# An antibody Fv against a Comamonas phage tail assembly protein

An arginine on one of the target's helices marks this site, with a leucine on either side of it and an acidic stretch nearby. The target is a phage tail assembly protein from Comamonas, possibly just one domain of it. All structures and outcomes here are model predictions, and none has been checked by experiment.

Target sequence: MSNKTVENNDNSKSVTLDTPLTLPSGTVITTVIVRKPSAGALRGLALSDLLRLQTDAIQTILPRVTEPMIVKQEVQNLDPADLVQLGTAVSSFLLPKADRADFQSE

Starting Fv: VH: QVQLKQSGPGLVQPSQSLSITCTVSGFSLTSYSVHWVRQSPGKGLEWLGVIMKSGFTFYNTPFTSRLSINKDNSKSQVFFKMNSLQSNDTAIYYCARMVNRRKSQDDYWGQGTLVTVSA VL: DILLTQSPVILSVSPGERVSFSCRASQSVLSALHWYQQRTNGSPRLLIKYASTLMDGIPSRFSGSGSGTDFTLSINSVESEDIADYYCQQPVSFRLTFGAGTKLELK

Here is the predicted structure of the unmutated complex.
Amino acid sequence: MSNKTVENNDNSKSVTLDTPLTLPSGTVITTVIVRKPSAGALRGLALSDLLRLQTDAIQTILPRVTEPMIVKQEVQNLDPADLVQLGTAVSSFLLPKADRADFQSE
Amino acid sequence: QVQLKQSGPGLVQPSQSLSITCTVSGFSLTSYSVHWVRQSPGKGLEWLGVIMKSGFTFYNTPFTSRLSINKDNSKSQVFFKMNSLQSNDTAIYYCARMVNRRKSQDDYWGQGTLVTVSA
Amino acid sequence: DILLTQSPVILSVSPGERVSFSCRASQSVLSALHWYQQRTNGSPRLLIKYASTLMDGIPSRFSGSGSGTDFTLSINSVESEDIADYYCQQPVSFRLTFGAGTKLELK
């Protein structure tokens, strides 16, 4: 069994997908880095919708904050559990730094 | 030993404000968040909001206009205030320290404060 | 909001019987599902955190399972002290939600 490497810091969080995602290019994504949203990445989104994990809000922001970029069409094909994992990673960055660890994965 | 002890206002007249003080011991408010939950026959257990260790607050949407949660870290006190009470706000109100994936490994609840809003 | 639907509303059992409580979430909550017990005139008491982790001091007859949207709390041999209301709760979103509860009573 390979050990998963998780790399988290104040500006990014690494998420290992339960279901690897195959992009149209043929690239298979197993690990996604979620970056702290900039003010520009939040454009058109209510912070409260992100914090309550409203599906449309999460699907809208993920292309703006994922590395590699997962475009909206591919976000709509994510396994539901992975959508939640990525969504909680994004929403945790909306908290003051001191509070974030309480809502991020270990 | 962790404890959360609540003050009790009892009976409240319609449109008046509710204030509850939750005094904590056995842990620091600079290290743990405190949640507020109420329980009523009509809506069961209903989460009202949280004050986080940093002082950040987040309120359940129906309560954002009339709920205020504050704290004094040095006194180990959390202050719950809700304005404009109506009869459907009759409930038992709890403060609680809830588990999370990191530091908070155990759950602790206050004894509850019964609030009755006269018709 | 993440809705938690508990069934049945009431469980009536004899002492020593096995009983199961169901909680279904309107969207995935991963394994982040907690079970609470509340006895008459008591505050809620956490039994199981994160679907399956039994809290210290809770009898081993209690267990939890499930992930995603379907979760089960089980008591493998009901005792009279287990008479209570049982609630599930999710902390996945900042807006925490509870199920409406299942009442356990003795025949």

Numbering runs sequentially along each chain and follows no antibody scheme. Each mutant is made from, and compared with, the best design so far, called the baseline.

## The light-chain loops and their neighbors

The first mutant is light-chain S93A, in CDR-L3, where the serine rests against target R52 and L53. The predicted verdict on binding is neutral. Alanine keeps the contact with R52 but not L53, and the hydroxyl appears dispensable. The baseline stays.

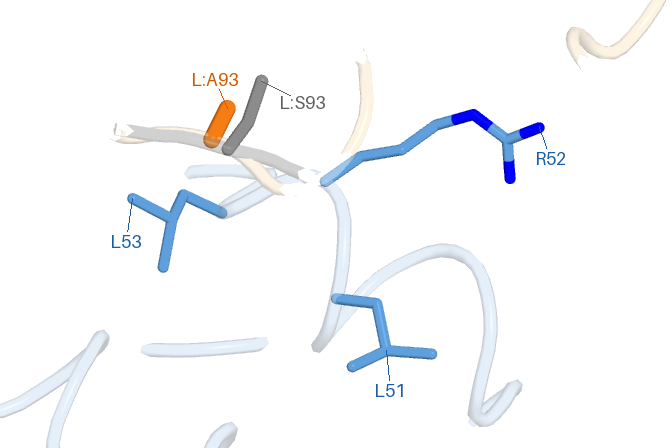
Light-chain S93A beside target L51, R52 and L53, with the old side chain in gray, the new one in orange and target residues in blue. These views use one predicted model apiece and draw its polar contacts as dashes; the discussion ignores those that don't recur across predictions.

The next mutant pairs light-chain S93Y with heavy-chain F58W, whose phenylalanine in CDR-H2 lies against target L51. It is predicted to bind far more weakly than the baseline and is dropped. No reliable pose emerges. Both side chains grow, so crowding is plausible, but neither mutation can be blamed individually.

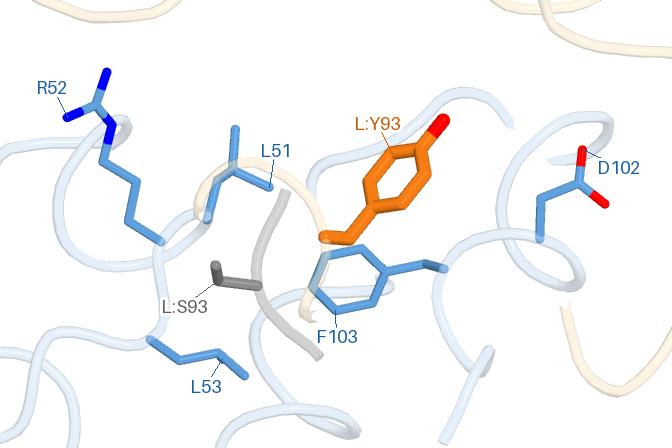
Light-chain S93Y with target L51, R52, L53, D102 and F103.

Light-chain L30Q replaces a CDR-L1 leucine that sits on target A81, V84 and Q85. In the model, this mutant holds the target more loosely, so leucine stays. The Fv docks differently, with glutamine touching and hydrogen-bonding to target S105. A polar amide probably suits the largely nonpolar helix patch less well.

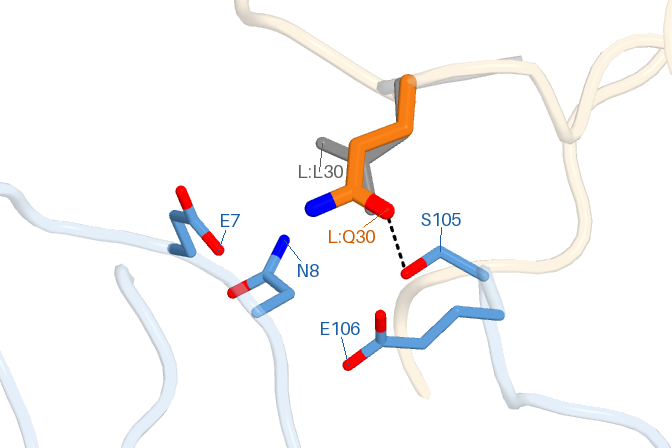
Light-chain L30Q near target E7, N8, S105 and E106, with the old binder laid onto the new pose.

Light-chain R95T changes a CDR-L3 arginine that lies against target R52, bringing two positive charges together. Its affinity is estimated to be higher than the baseline's, and it becomes the new baseline. Threonine hydrogen-bonds to R52, while heavy-chain K53, S54 and F58 gain contacts with target A98, P96 and R52, respectively. Relieving the repulsion likely lets the whole Fv settle closer.

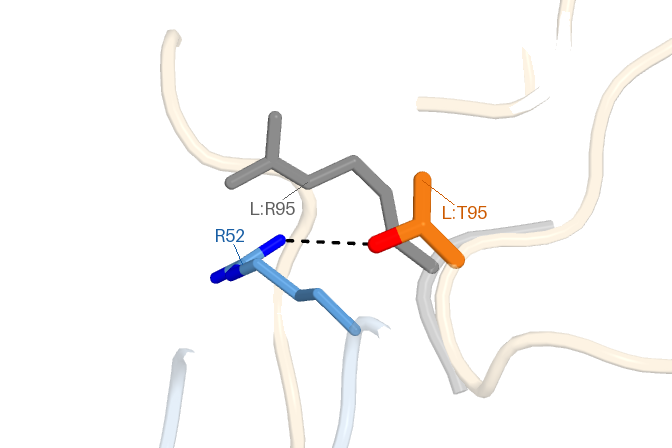
Light-chain R95T next to target R52.

Heavy-chain Y59G and light-chain F94Y come together. The backbone of Y59 hydrogen-bonds to target R52, while F94 makes a backbone-to-backbone hydrogen bond with target L51 and nestles against L51, L95 and F103. No net effect on binding is predicted, and neither mutation is kept. Y94 reproduces the phenylalanine's contacts, but G59 has no lasting ones. Light-chain T95 now leans on R52, and the three heavy-chain contacts just gained disappear, which suggests they are not essential.

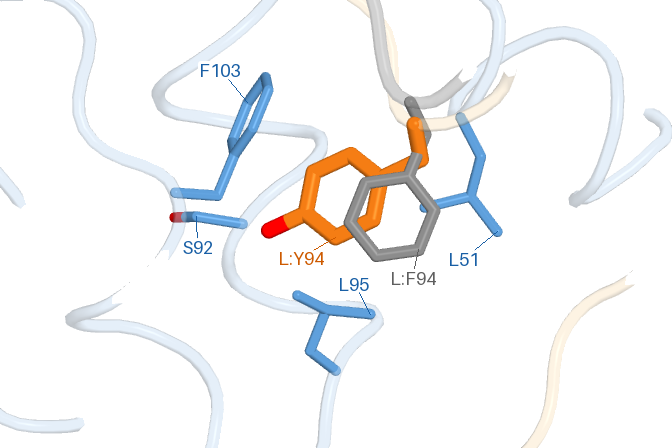
Light-chain F94Y among target L51, S92, L95 and F103.

Light-chain A32S alters a CDR-L1 alanine that only grazes target S105. The computed verdict is neutral, leaving the baseline unchanged. Serine finds no consistent partner, as might be expected at the edge of an interface.

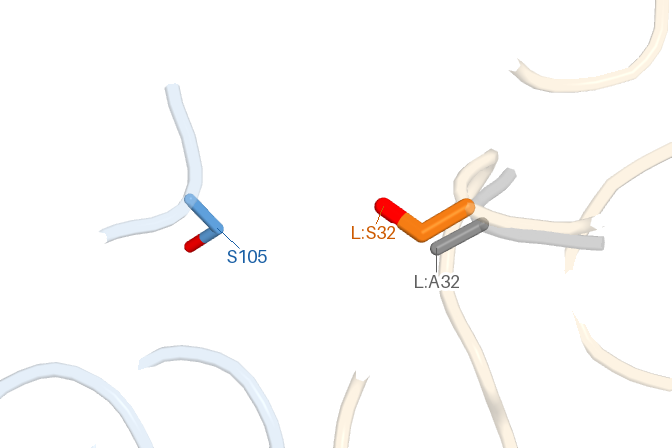
Light-chain A32S near target S105.

Light-chain S93A returns, now with light-chain F94L. The serine touches target R52 and L53, and the phenylalanine touches target L51, L95 and F103. This mutant is predicted to bind more strongly, and both mutations enter the baseline. A93 keeps both contacts. L94 gives up target L95 but retains L51, F103 and the backbone hydrogen bond, and light-chain V92 now reaches target L53.

Smaller nonpolar side chains may let the loop lie closer. S93A was neutral on an earlier baseline, but F94L is never tried alone, so the credit belongs to the pair.

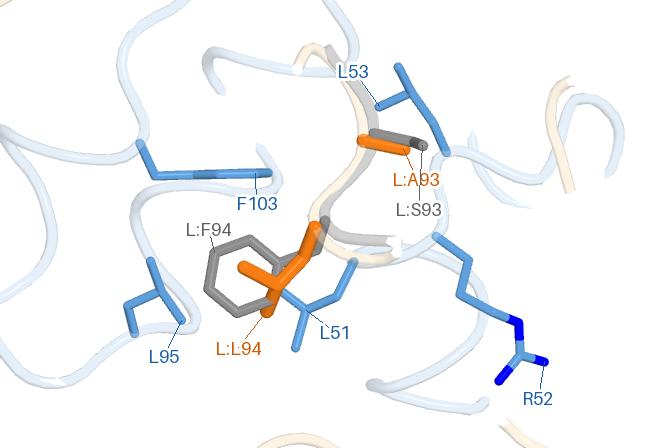
Light-chain F94L and S93A with target L51, R52, L53, L95 and F103.

Light-chain V92I enlarges the valine now resting on target L53. The modelled mutant binds about as tightly as the baseline and is not kept. Isoleucine also reaches target V84 and T88, so there seems to be room here, but the extra contact brings no evident benefit.

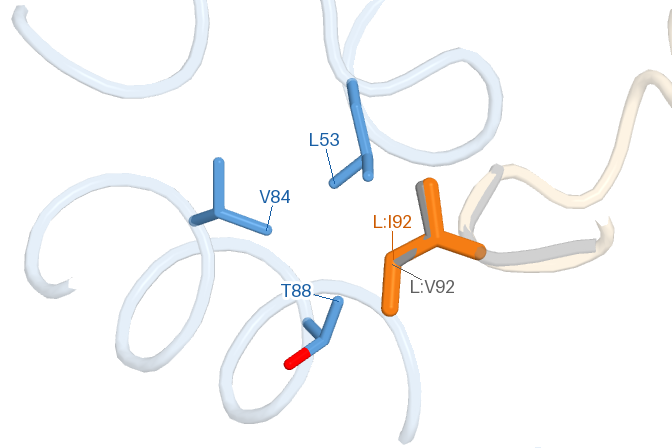
Light-chain V92I with target L53, V84 and T88.

## The target's C-terminal tail and hydrophobic patch

Heavy-chain R101F is combined with light-chain L94E. R101, in CDR-H3, hydrogen-bonds to the backbone of target S105 and lies along S105 and E106, while L94 sits against target L51 and F103. Affinity is estimated to be far lower than the baseline's, and the mutant is discarded. The model cannot place it with confidence. Losing the arginine's hydrogen bond and putting a charge among hydrophobic residues could each contribute.

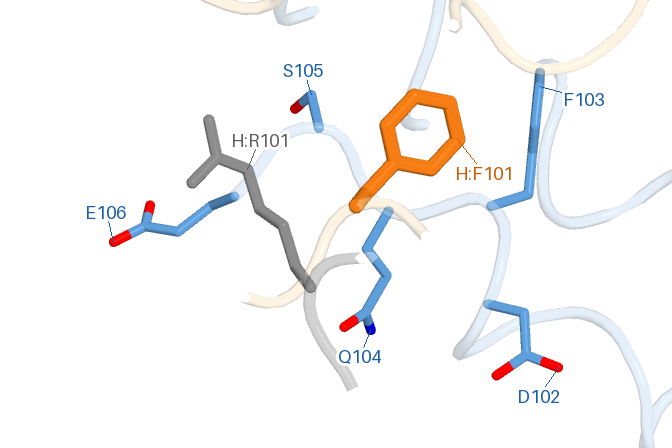
Heavy-chain R101F near target residues D102 to E106, with the mutant laid onto the baseline's pose.

Heavy-chain R101E changes only that arginine, the partner of target S105 and E106. The predicted result is impaired binding, so arginine stays. Glutamate merely brushes target D102, F103 and Q104. Like phenylalanine, it cannot donate a side-chain hydrogen bond to the S105 backbone, and its negative charge is probably unwelcome on this acidic tail.

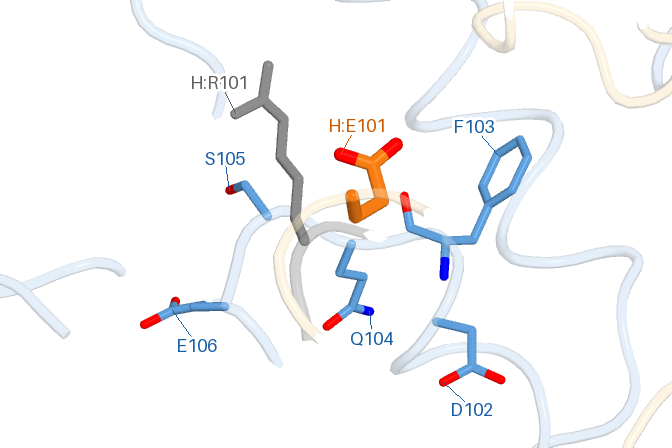
Heavy-chain R101E near target D102, F103, Q104, S105 and E106.

## CDR-L1 near target P80

Light-chain S28N replaces a serine that touches target P80. The predicted verdict is favorable, and the mutation joins the baseline. Asparagine touches both P80 and A81. Its longer side chain may cover this end of the helix better, though so modest a change in contacts is only a partial explanation.

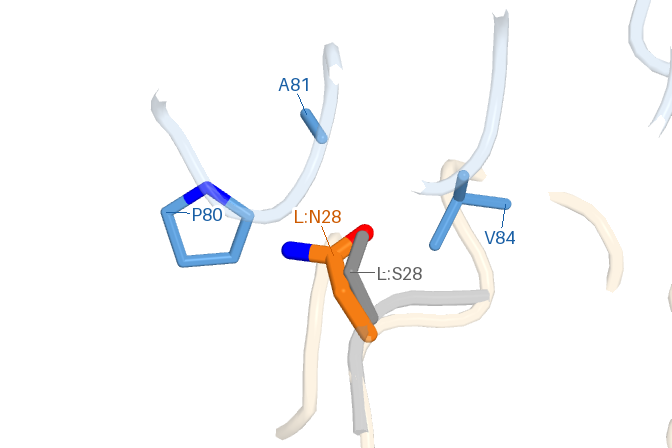
Light-chain S28N with target P80, A81 and V84.

## CDR-H2

Heavy-chain F56L removes a ring that rests on target L95 and P96. This mutant is predicted to bind far more weakly and is set aside. Leucine reaches only P96, and heavy-chain F58 shifts toward target L95, leaving S48 and R52. Heavy-chain K53 loses its salt bridge to target D102, although heavy-chain S33 gains a hydrogen bond there. The broad ring appears to hold the surrounding contacts in register.

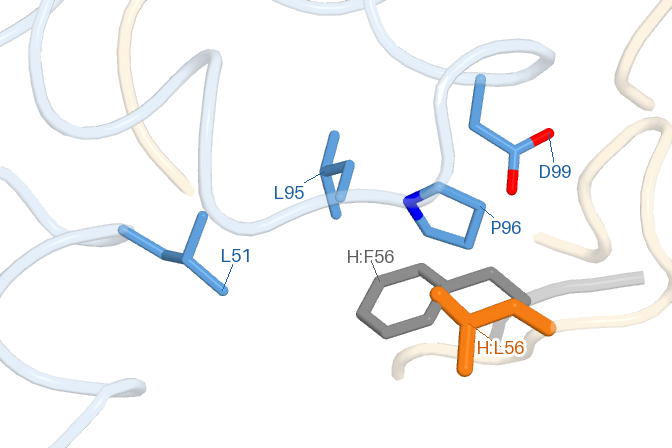
Heavy-chain F56L with target L51, L95, P96 and D99.

Heavy-chain Y59S revisits the tyrosine whose backbone hydrogen-bonds to target R52. In the model it binds much like the baseline, which stands. Serine keeps no stable contact with the target, suggesting that this bond contributes little.

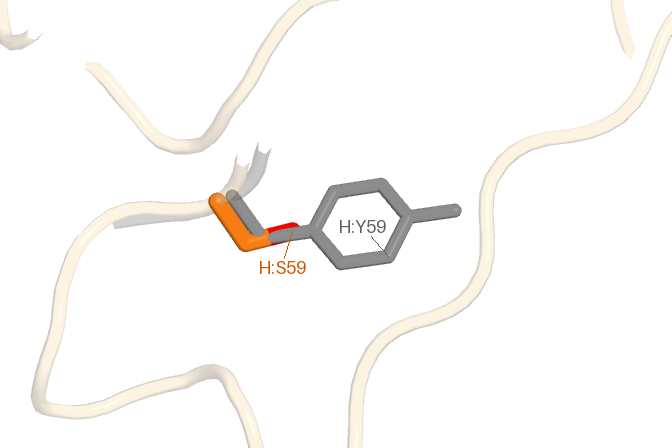
Heavy-chain Y59S, with no target residue close enough to be drawn.

Heavy-chain Y59T puts threonine at the same position, where only the backbone engages target R52. Its estimated affinity is close to the baseline's, and tyrosine is retained. This time the hydrogen bond survives. Since glycine, serine and threonine all appear in neutral mutants, neither the ring nor the bond seems important.

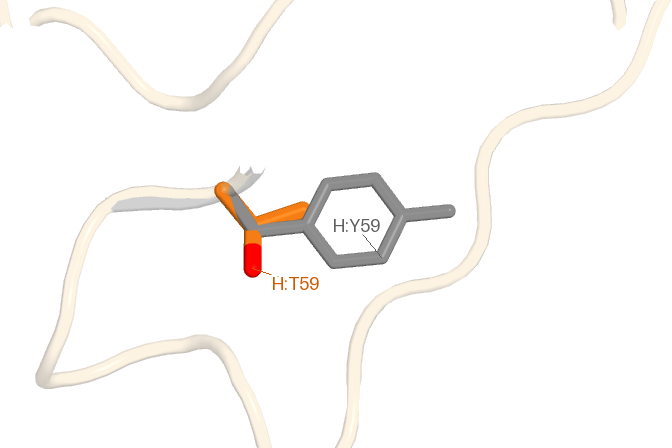
Heavy-chain Y59T, with no target residue near enough to be shown.

Heavy-chain S54P replaces a serine that touches target P96 and hydrogen-bonds to target D99 through both backbone and side chain. A severe impairment of binding is predicted, and serine stays. No dependable pose is found. Proline has neither a backbone NH nor a hydroxyl, so it likely forfeits both bonds and may also distort the loop.

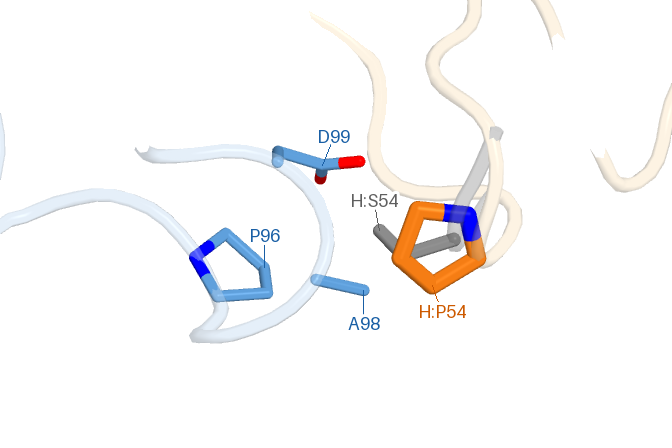
Heavy-chain S54P near target P96, A98 and D99, with the mutant laid onto the baseline's pose.

## The whole interface

The best design carries light-chain S28N, S93A, F94L and R95T, with the heavy chain unchanged. It is predicted to bind far better than the starting Fv, and its interface is modelled with confidence.

Final Fv: VH: QVQLKQSGPGLVQPSQSLSITCTVSGFSLTSYSVHWVRQSPGKGLEWLGVIMKSGFTFYNTPFTSRLSINKDNSKSQVFFKMNSLQSNDTAIYYCARMVNRRKSQDDYWGQGTLVTVSA VL: DILLTQSPVILSVSPGERVSFSCRASQNVLSALHWYQQRTNGSPRLLIKYASTLMDGIPSRFSGSGSGTDFTLSINSVESEDIADYYCQQPVALTLTFGAGTKLELK

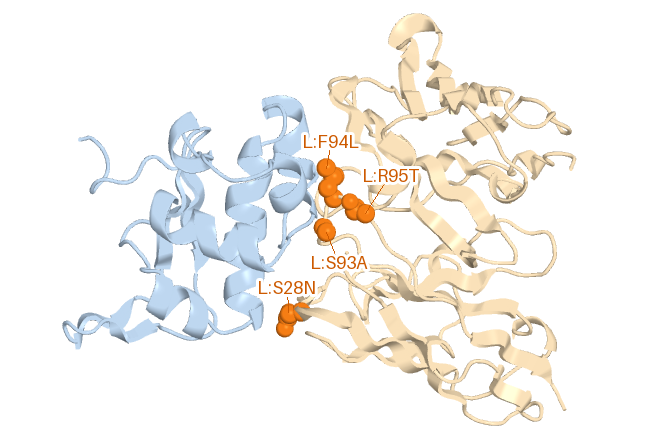
The final complex, with the target in pale blue, the binder in pale orange and side chains that differ from the start as orange spheres.

The predictions favor a neutral hydrogen-bonding partner for target R52, such as light-chain T95, over a positive charge. Around target L51, L53 and F103 they favor compact nonpolar residues, light-chain A93 and L94 together. Target P80 to Q85 is best served by light-chain N28 at the edge and hydrophobic L30 on the helix face.

Along the target's C-terminal stretch, they favor aromatic heavy-chain F56 on L95 and P96, the hydrogen-bond donors of heavy-chain S54 at D99, and positively charged heavy-chain R101 by S105 and E106. Heavy-chain K53 pairs with target D102, though it is never varied. Heavy-chain position 59 and light-chain positions 32 and 92 tolerate the substitutions tried.

The predictions argue against glutamine at light-chain 30 and, on the heavy chain, proline at 54, leucine at 56 and glutamate at 101. They also disfavor two pairs whose members are not separated: heavy-chain F58W with light-chain S93Y, and heavy-chain R101F with light-chain L94E.